Interviewer: The target is the Nop domain of the U4/U6 small nuclear ribonucleoprotein Prp31 homolog from Arabidopsis thaliana: IAPNLSAIVGSAVAAKLMGTAGGLSALAKMPACNVQVLGHKRKNLAGFSSATSQSRVGYLEQTEIYQSTPPGLQARAGRLVAAKSTLAARVDATRGDPLGISGKAFREEIRKKIEKWQE

The starting antibody Fv, numbered sequentially along each chain, is: VH: QVQLQQSGPRLVRPSQTLSLTCAISGDSVSKSFTQWSWIRQSPSRGLEWLGRTVYLSKPSNDYAVSVKSRITVNPDTSRNQFTLQLNSVTPEDTALYYCARRARISGSGAGAFDYWGQGTLVTVSS VL: QSALTQPASVSGSPGQSITISCTGTSSDIGRSDLVSWYQQHPDKAPKVLLYEVSKRPSGVSSRFSGSKSGNTASLTISGLQAEDQADYHCSSFAGGNVWVFGGGTKLTVL

Predicted complex (target, then binder):
Amino acid sequence: IAPNLSAIVGSAVAAKLMGTAGGLSALAKMPACNVQVLGHKRKNLAGFSSATSQSRVGYLEQTEIYQSTPPGLQARAGRLVAAKSTLAARVDATRGDPLGISGKAFREEIRKKIEKWQE
Amino acid sequence: QVQLQQSGPRLVRPSQTLSLTCAISGDSVSKSFTQWSWIRQSPSRGLEWLGRTVYLSKPSNDYAVSVKSRITVNPDTSRNQFTLQLNSVTPEDTALYYCARRARISGSGAGAFDYWGQGTLVTVSS
Amino acid sequence: QSALTQPASVSGSPGQSITISCTGTSSDIGRSDLVSWYQQHPDKAPKVLLYEVSKRPSGVSSRFSGSKSGNTASLTISGLQAEDQADYHCSSFAGGNVWVFGGGTKLTVL
């Protein structure tokens, strides 16, 4: 159920991340850069276009945080969301913090960093 | 209960600026993550999303490519409303204009336009 | 032209099932599950029927169902009733914080 991951990305995106990774334990072991691209649809590197930087963020593109972030900051936001999601998945995989307090703290930390980038 | 009430002129001359206002009750234009959008409808193009404003901590705006050079959407927190300005209008901008809320992705109706204004028919004609 | 292609009209008799298609590209319908459907009666604003492809908001009949395969989303209305006569619109996230709609489908209940 992953309450800490869900606090960051929502339950629908959390389910997609876990399903594609092969479960919560597998997701918790992934580097953040791999989490960032889960769900990205790409033919091959030869089909990589000049616009591929916008499309490299797979399921995380569907999150509130990503979509509320100005486009010029979304690449940074995507990396930050992926990093905090990996941390949250590790907490969930060990059944730490079943109330999702760590996940809510990670979400607020993300919001504050993006706010600073907008200054 | 959320309600969106639109106001603005129904006739605009070509080359002028179309301005519409959407007043919000039962919610806040500055509530984080909630997207406040303008959408128009014509018989030839159906519904067409024009743009939106959203707060994370400050307003951020995004616009459809087709109107990006002419459109501005502005929130007004003191009046709890948001406005549409569309510059340099032509008869092709004649449409029924709606404001709409895009529900938060974490809530019921996630990602959908769940509340709409009543619509304002704007005619662009000399 | 609309970004998403819907049939201009469909018709059915009371009690039947009908399906309305919404075809886009890998950049919109095929991009994510942020796909929604709206019902619009004459002189009224659209009302959400489905969100996230197939989920129903509270108060929407289970006669309305949705699915997606590749770049095509579908709305199915079962047990067709006279009050279902309306326009139906699909919408999708298209990346870059941009949203798109279909051209709309007029449903006539015979």

Designer: All structures and binding outcomes here are predictions, not measurements.

Interviewer: The first mutant combines heavy L56W in CDR-H2, heavy S106H in CDR-H3, light D33Y in CDR-L1 and light F93Y in CDR-L3. What happens?

Designer: Predicted affinity decreases, so the start remains the parent sequence. Heavy Trp56 covers more target surface than leucine, and light Tyr93 adds a hydrogen bond to target Glu61. However, heavy His106 trades hydrogen bonding with target Glu64 for Arg107, and light Tyr33 loses aspartate's salt bridge to target Lys16. Those losses may outweigh the gains, though no edit is isolated.

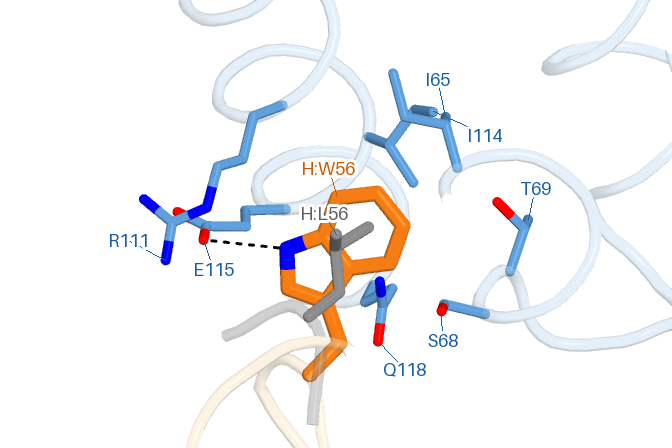
Heavy L56W, old side chain gray and new orange, with target residues including Ser68, Ile114 and Glu115 in blue. Each close-up shows one of several predicted models, with close polar atoms joined by dashes; the text counts only contacts that most of the models share.

Interviewer: What about heavy R52T in CDR-H2 with light G30W in CDR-L1?

Designer: Predicted binding is far weaker, and both are dropped. In the parent sequence, heavy Arg52 hydrogen-bonds to the backbone of target Gln67, and the light Gly30 backbone to target Lys41. Threonine may be too short or tryptophan too bulky, but the mutant cannot be placed reliably enough to tell.

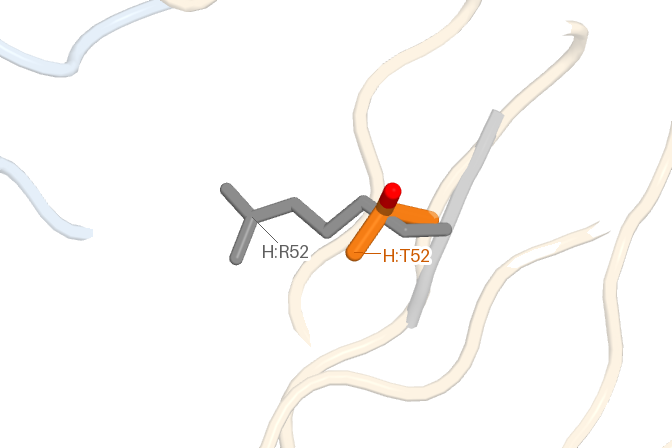
Heavy R52T, with the parent binder laid onto the mutant's pose.

Interviewer: And heavy Q35R, in CDR-H1?

Designer: It comes out far behind in the prediction and is discarded. Heavy Gln35 only grazes target Gln67. A longer, charged side chain may not fit there, but the mutant's pose is too uncertain to interpret.

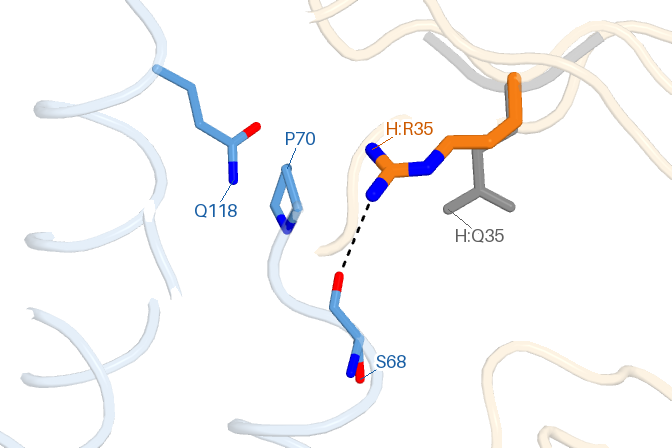
Heavy Q35R with target Ser68, Pro70 and Gln118, the parent binder overlaid on the new pose.

Interviewer: How does heavy L56F, in CDR-H2, fare?

Designer: Predicted affinity increases, and this becomes the parent sequence. Phenylalanine keeps leucine's packing against target Ser68, Arg111 and Ile114 and also reaches Ile65. The flat, nonpolar ring probably fills the space between these helical stretches better. Hydrogen bonds also appear elsewhere, from heavy Gln35, Ser57 and Gly107 to target Gln67, Gln118 and Ser11, respectively.

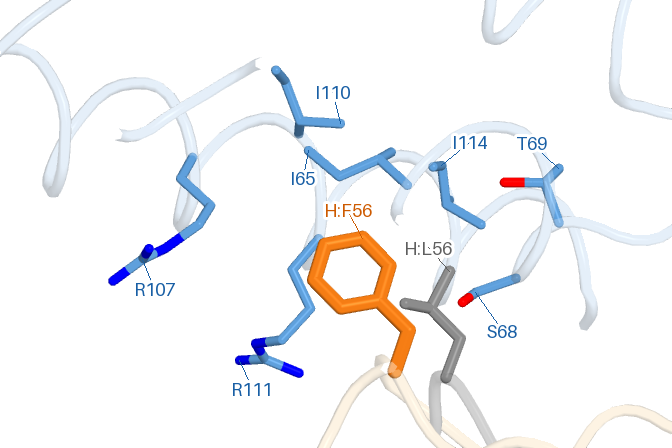
Heavy L56F among target Ile65, Ser68, Arg111 and Ile114.

Interviewer: What does heavy Q35R do on this background?

Designer: Predicted affinity decreases sharply, so glutamine stays. In place of its hydrogen bond to target Gln67, arginine bonds to target Ser68 and nearby backbone and forms a salt bridge with Glu64. Heavy Arg102 also pairs with that glutamate, while heavy Arg104 loses its bridge and sits near target Arg107. Crowded positive charge may cost more than the new bonds provide.

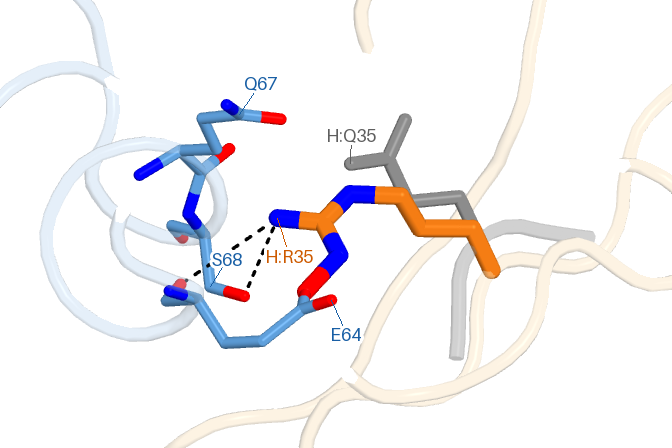
Heavy Q35R with target Glu64, Gln67 and Ser68.

Interviewer: What follows from heavy G109W, in CDR-H3?

Designer: Predicted binding is weaker, and the edit is dropped. Glycine hardly meets the target, whereas tryptophan lies against target Ile8, Val9, Gly10, Glu64 and Arg107. But the backbone hydrogen bond from heavy Gly107 to target Ser11 disappears, suggesting that the large ring disturbs the loop.

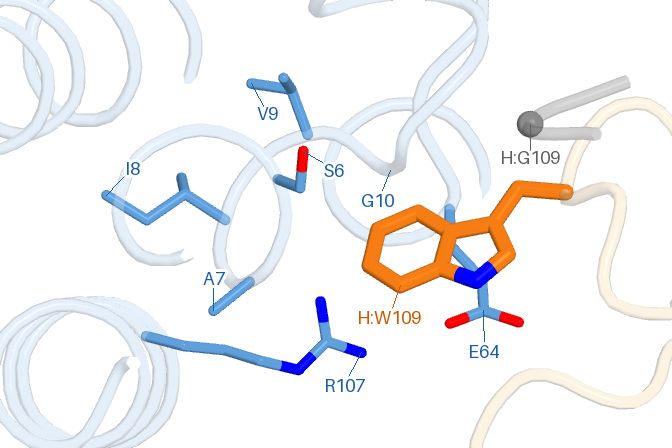
Heavy G109W beside target Ile8, Val9, Gly10, Glu64 and Arg107.

Interviewer: And light G95N, in CDR-L3?

Designer: This mutant comes out far behind in the prediction and is set aside. Glycine brushes target Glu61, while asparagine finds no lasting partner. The antibody shifts, and heavy Phe56 loses target Ile65 and Arg111. The loop may need glycine's small size or backbone freedom.

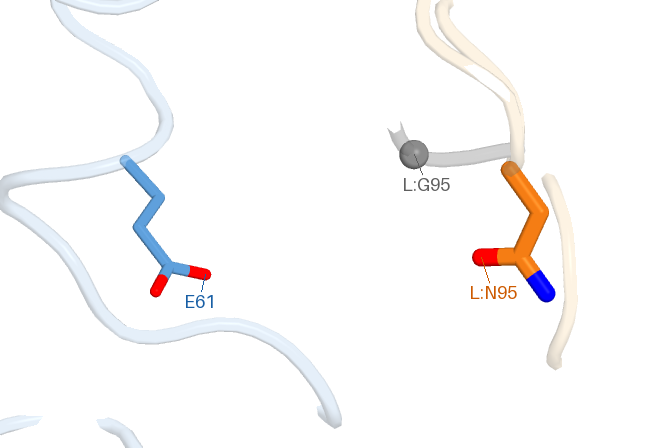
Light G95N with target Glu61.

Interviewer: Suppose heavy V54Y, S57N and S60F in CDR-H2 come with heavy R104V in CDR-H3?

Designer: Predicted affinity decreases, and none is kept. Heavy Tyr54 meets target Pro70 instead of Ser68, heavy Asn57 bonds to target Glu119 instead of Gln118, and heavy Phe60 adds contact with target Gln118. Heavy Val104 still touches target Glu64 but cannot form arginine's salt bridge. The pose also moves, so the cause is hard to assign.

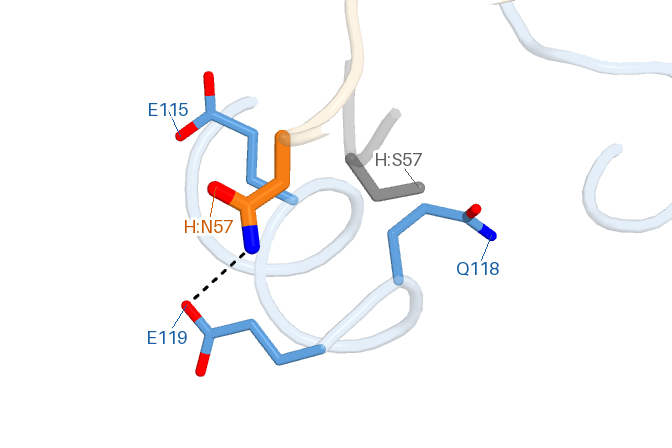
Heavy S57N with target Glu115, Gln118 and Glu119, the parent binder overlaid on the new pose.

Interviewer: How about heavy K58R in CDR-H2, heavy S106E in CDR-H3, light S32Y in CDR-L1 and light E52Y in CDR-L2?

Designer: Predicted binding is slightly stronger, and all four enter the parent sequence. Heavy Arg58 exchanges lysine's packing against target Glu115 for a hydrogen bond to the Gln118 backbone. Light Tyr32 retains target Gln62 and adds a hydrogen bond to Glu61. Light Tyr52 gives up a salt bridge with target Lys16 and rests on Ala12. Heavy position 106 has no stable contact before or after. The tyrosines may help by covering more surface, but the pose shifts and the gain belongs to the group.

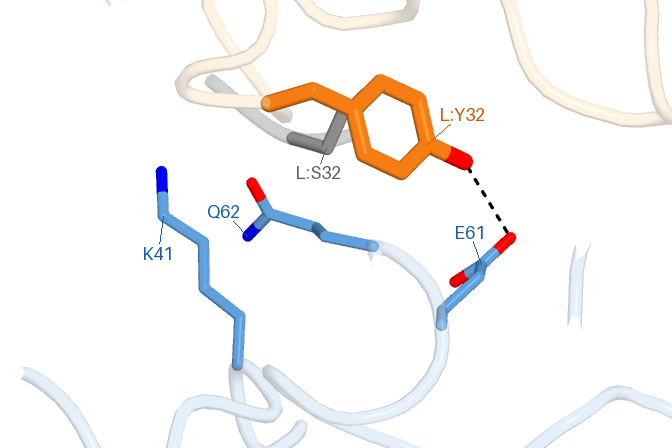
Light S32Y with target Lys41, Glu61 and Gln62.

Interviewer: What does heavy S57K, in CDR-H2, do?

Designer: Predicted affinity is about level, so serine stays. Serine lies against target Glu115, while lysine extends to Gln118 and forms a salt bridge with Glu119. Losses elsewhere, including heavy Ser32 against target Arg111, may offset that bridge.

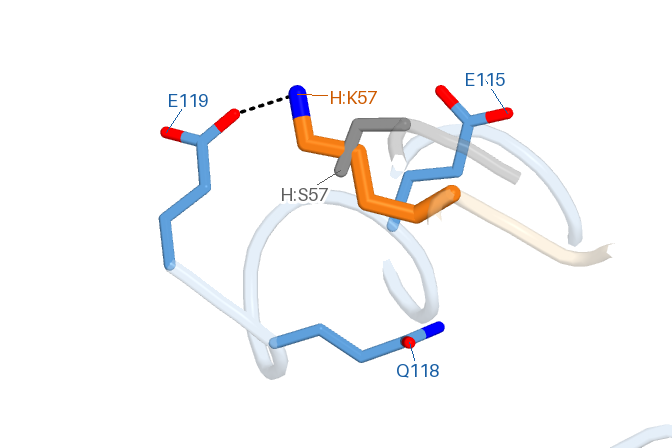
Heavy S57K near target Glu115, Gln118 and Glu119.

Interviewer: And heavy I105P in CDR-H3 with light F93T in CDR-L3?

Designer: The pair comes out slightly ahead in the prediction and joins the parent sequence. Proline gives up isoleucine's contacts with target Gly10, Glu64 and Arg107, and threonine only skims target Gln67, where phenylalanine packs. Meanwhile, heavy Arg104 gains a hydrogen bond to the backbone of target Ala7. Proline might stiffen the loop helpfully, but the edited residues' own contacts don't explain the gain.

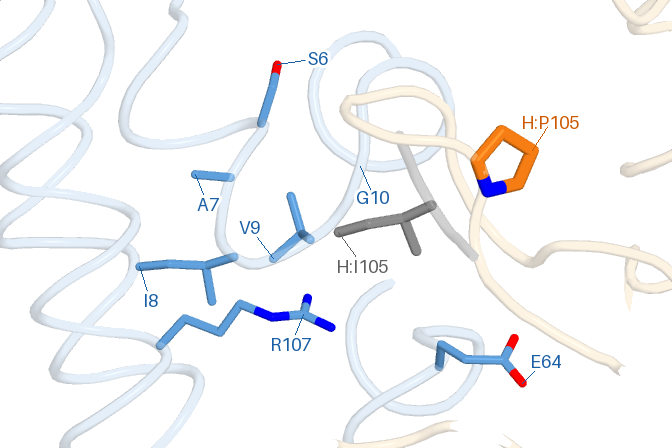
Heavy I105P with target Ala7, Gly10, Glu64 and Arg107.

Interviewer: What happens with heavy F56L and R58K in CDR-H2, light Y32F in CDR-L1 and light Y52E in CDR-L2?

Designer: Predicted binding is much weaker, so the parent sequence stands. In a shifted pose, heavy Leu56 keeps target Ile114 but loses Ser68, Pro70 and Glu115. Light Glu52 loses tyrosine's packing across target Ala12, Val13 and Lys16. Heavy Lys58 moves from target Gln118 to Glu119, and light Phe32 from target Val57 to Glu61. Lost aromatic packing is a plausible cause, consistent with heavy L56F alone, though the other edits may contribute.

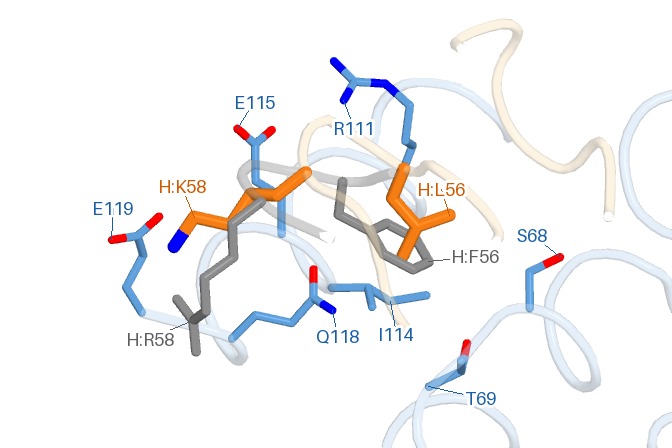
Heavy F56L and R58K with target Ser68, Arg111, Ile114, Gln118 and Glu119.

Interviewer: How does heavy R58T, in CDR-H2, compare?

Designer: It roughly ties in the prediction, and arginine stays. Threonine loses the hydrogen bond to the backbone of target Gln118 and scarcely reaches that residue. The bond may be worth little, or regained packing of heavy Phe56 against target Arg111 may compensate.

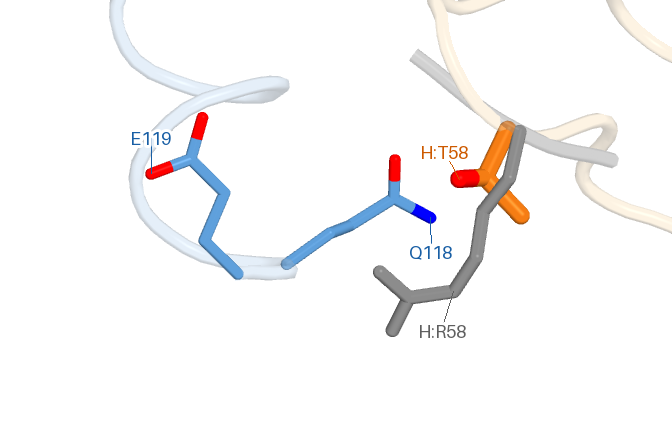
Heavy R58T with target Gln118 and Glu119.

Interviewer: And heavy G109L in CDR-H3 with light Y52M in CDR-L2?

Designer: Predicted binding is essentially unchanged, and neither is carried forward. Heavy Leu109 makes no consistent contact, where glycine skims target Val9 through Ala12. Light Met52 loses target Val13 but keeps Ala12 and Lys16, so a flexible nonpolar chain may do much of tyrosine's job.

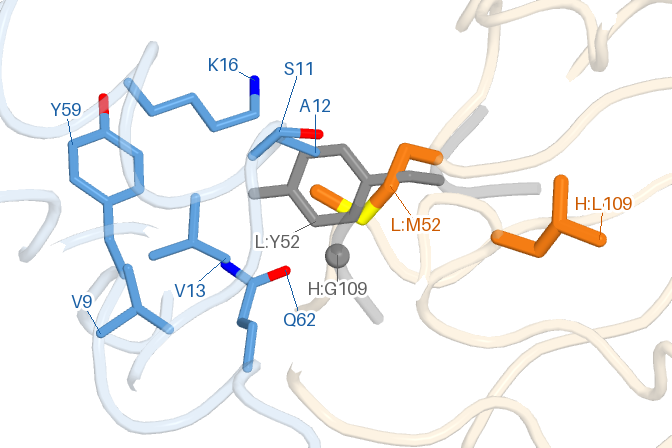
Light Y52M and heavy G109L with target Ser11, Ala12, Val13 and Lys16.

Interviewer: Which design is best overall?

Designer: The one carrying heavy L56F, K58R, I105P and S106E with light S32Y, E52Y and F93T. It comes out far ahead of the start in the prediction, with a confidently modelled interface: VH: QVQLQQSGPRLVRPSQTLSLTCAISGDSVSKSFTQWSWIRQSPSRGLEWLGRTVYFSRPSNDYAVSVKSRITVNPDTSRNQFTLQLNSVTPEDTALYYCARRARPEGSGAGAFDYWGQGTLVTVSS VL: QSALTQPASVSGSPGQSITISCTGTSSDIGRYDLVSWYQQHPDKAPKVLLYYVSKRPSGVSSRFSGSKSGNTASLTISGLQAEDQADYHCSSTAGGNVWVFGGGTKLTVL

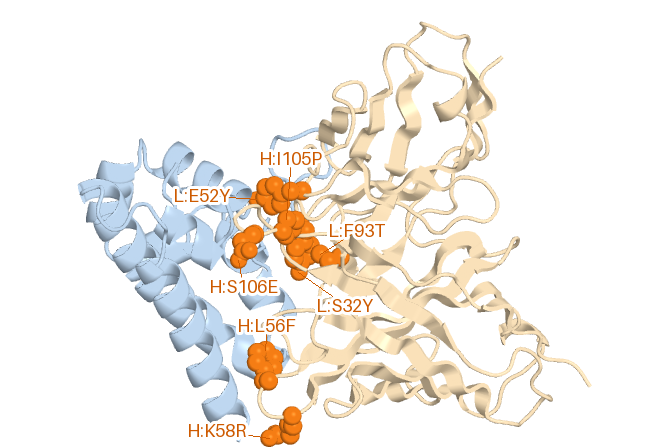
The final complex, target pale blue and binder pale orange, with side chains that differ from the start as orange spheres.

Interviewer: What does this target want from a binder?

Designer: The predictions most clearly favor phenylalanine at heavy 56, against target Ser68 and Ile114, with heavy Phe33 covering target Ile65 and Arg111 nearby. In the final model, heavy Gln35, Arg102 and Arg104 surround target Glu64, heavy Arg52 bonds to the target Gln67 backbone, and the heavy Gly107 and Ser108 backbones hold target Ser11. Light Arg31 and Asp33 supply polar and charged partners for target Ser55 and Arg56, and light Asn97 bonds to target Thr69 and Gln74. Tyrosine or methionine at light 52 appears to suit target Ala12 and Lys16, though only combined edits support this. Heavy 57 and 58 seem more tolerant.

The predictions disfavor arginine at heavy 35, tryptophan at heavy 109, asparagine at light 95, and heavy R52T paired with light G30W. Extra bulk or charge seems not to pay when it displaces existing contacts.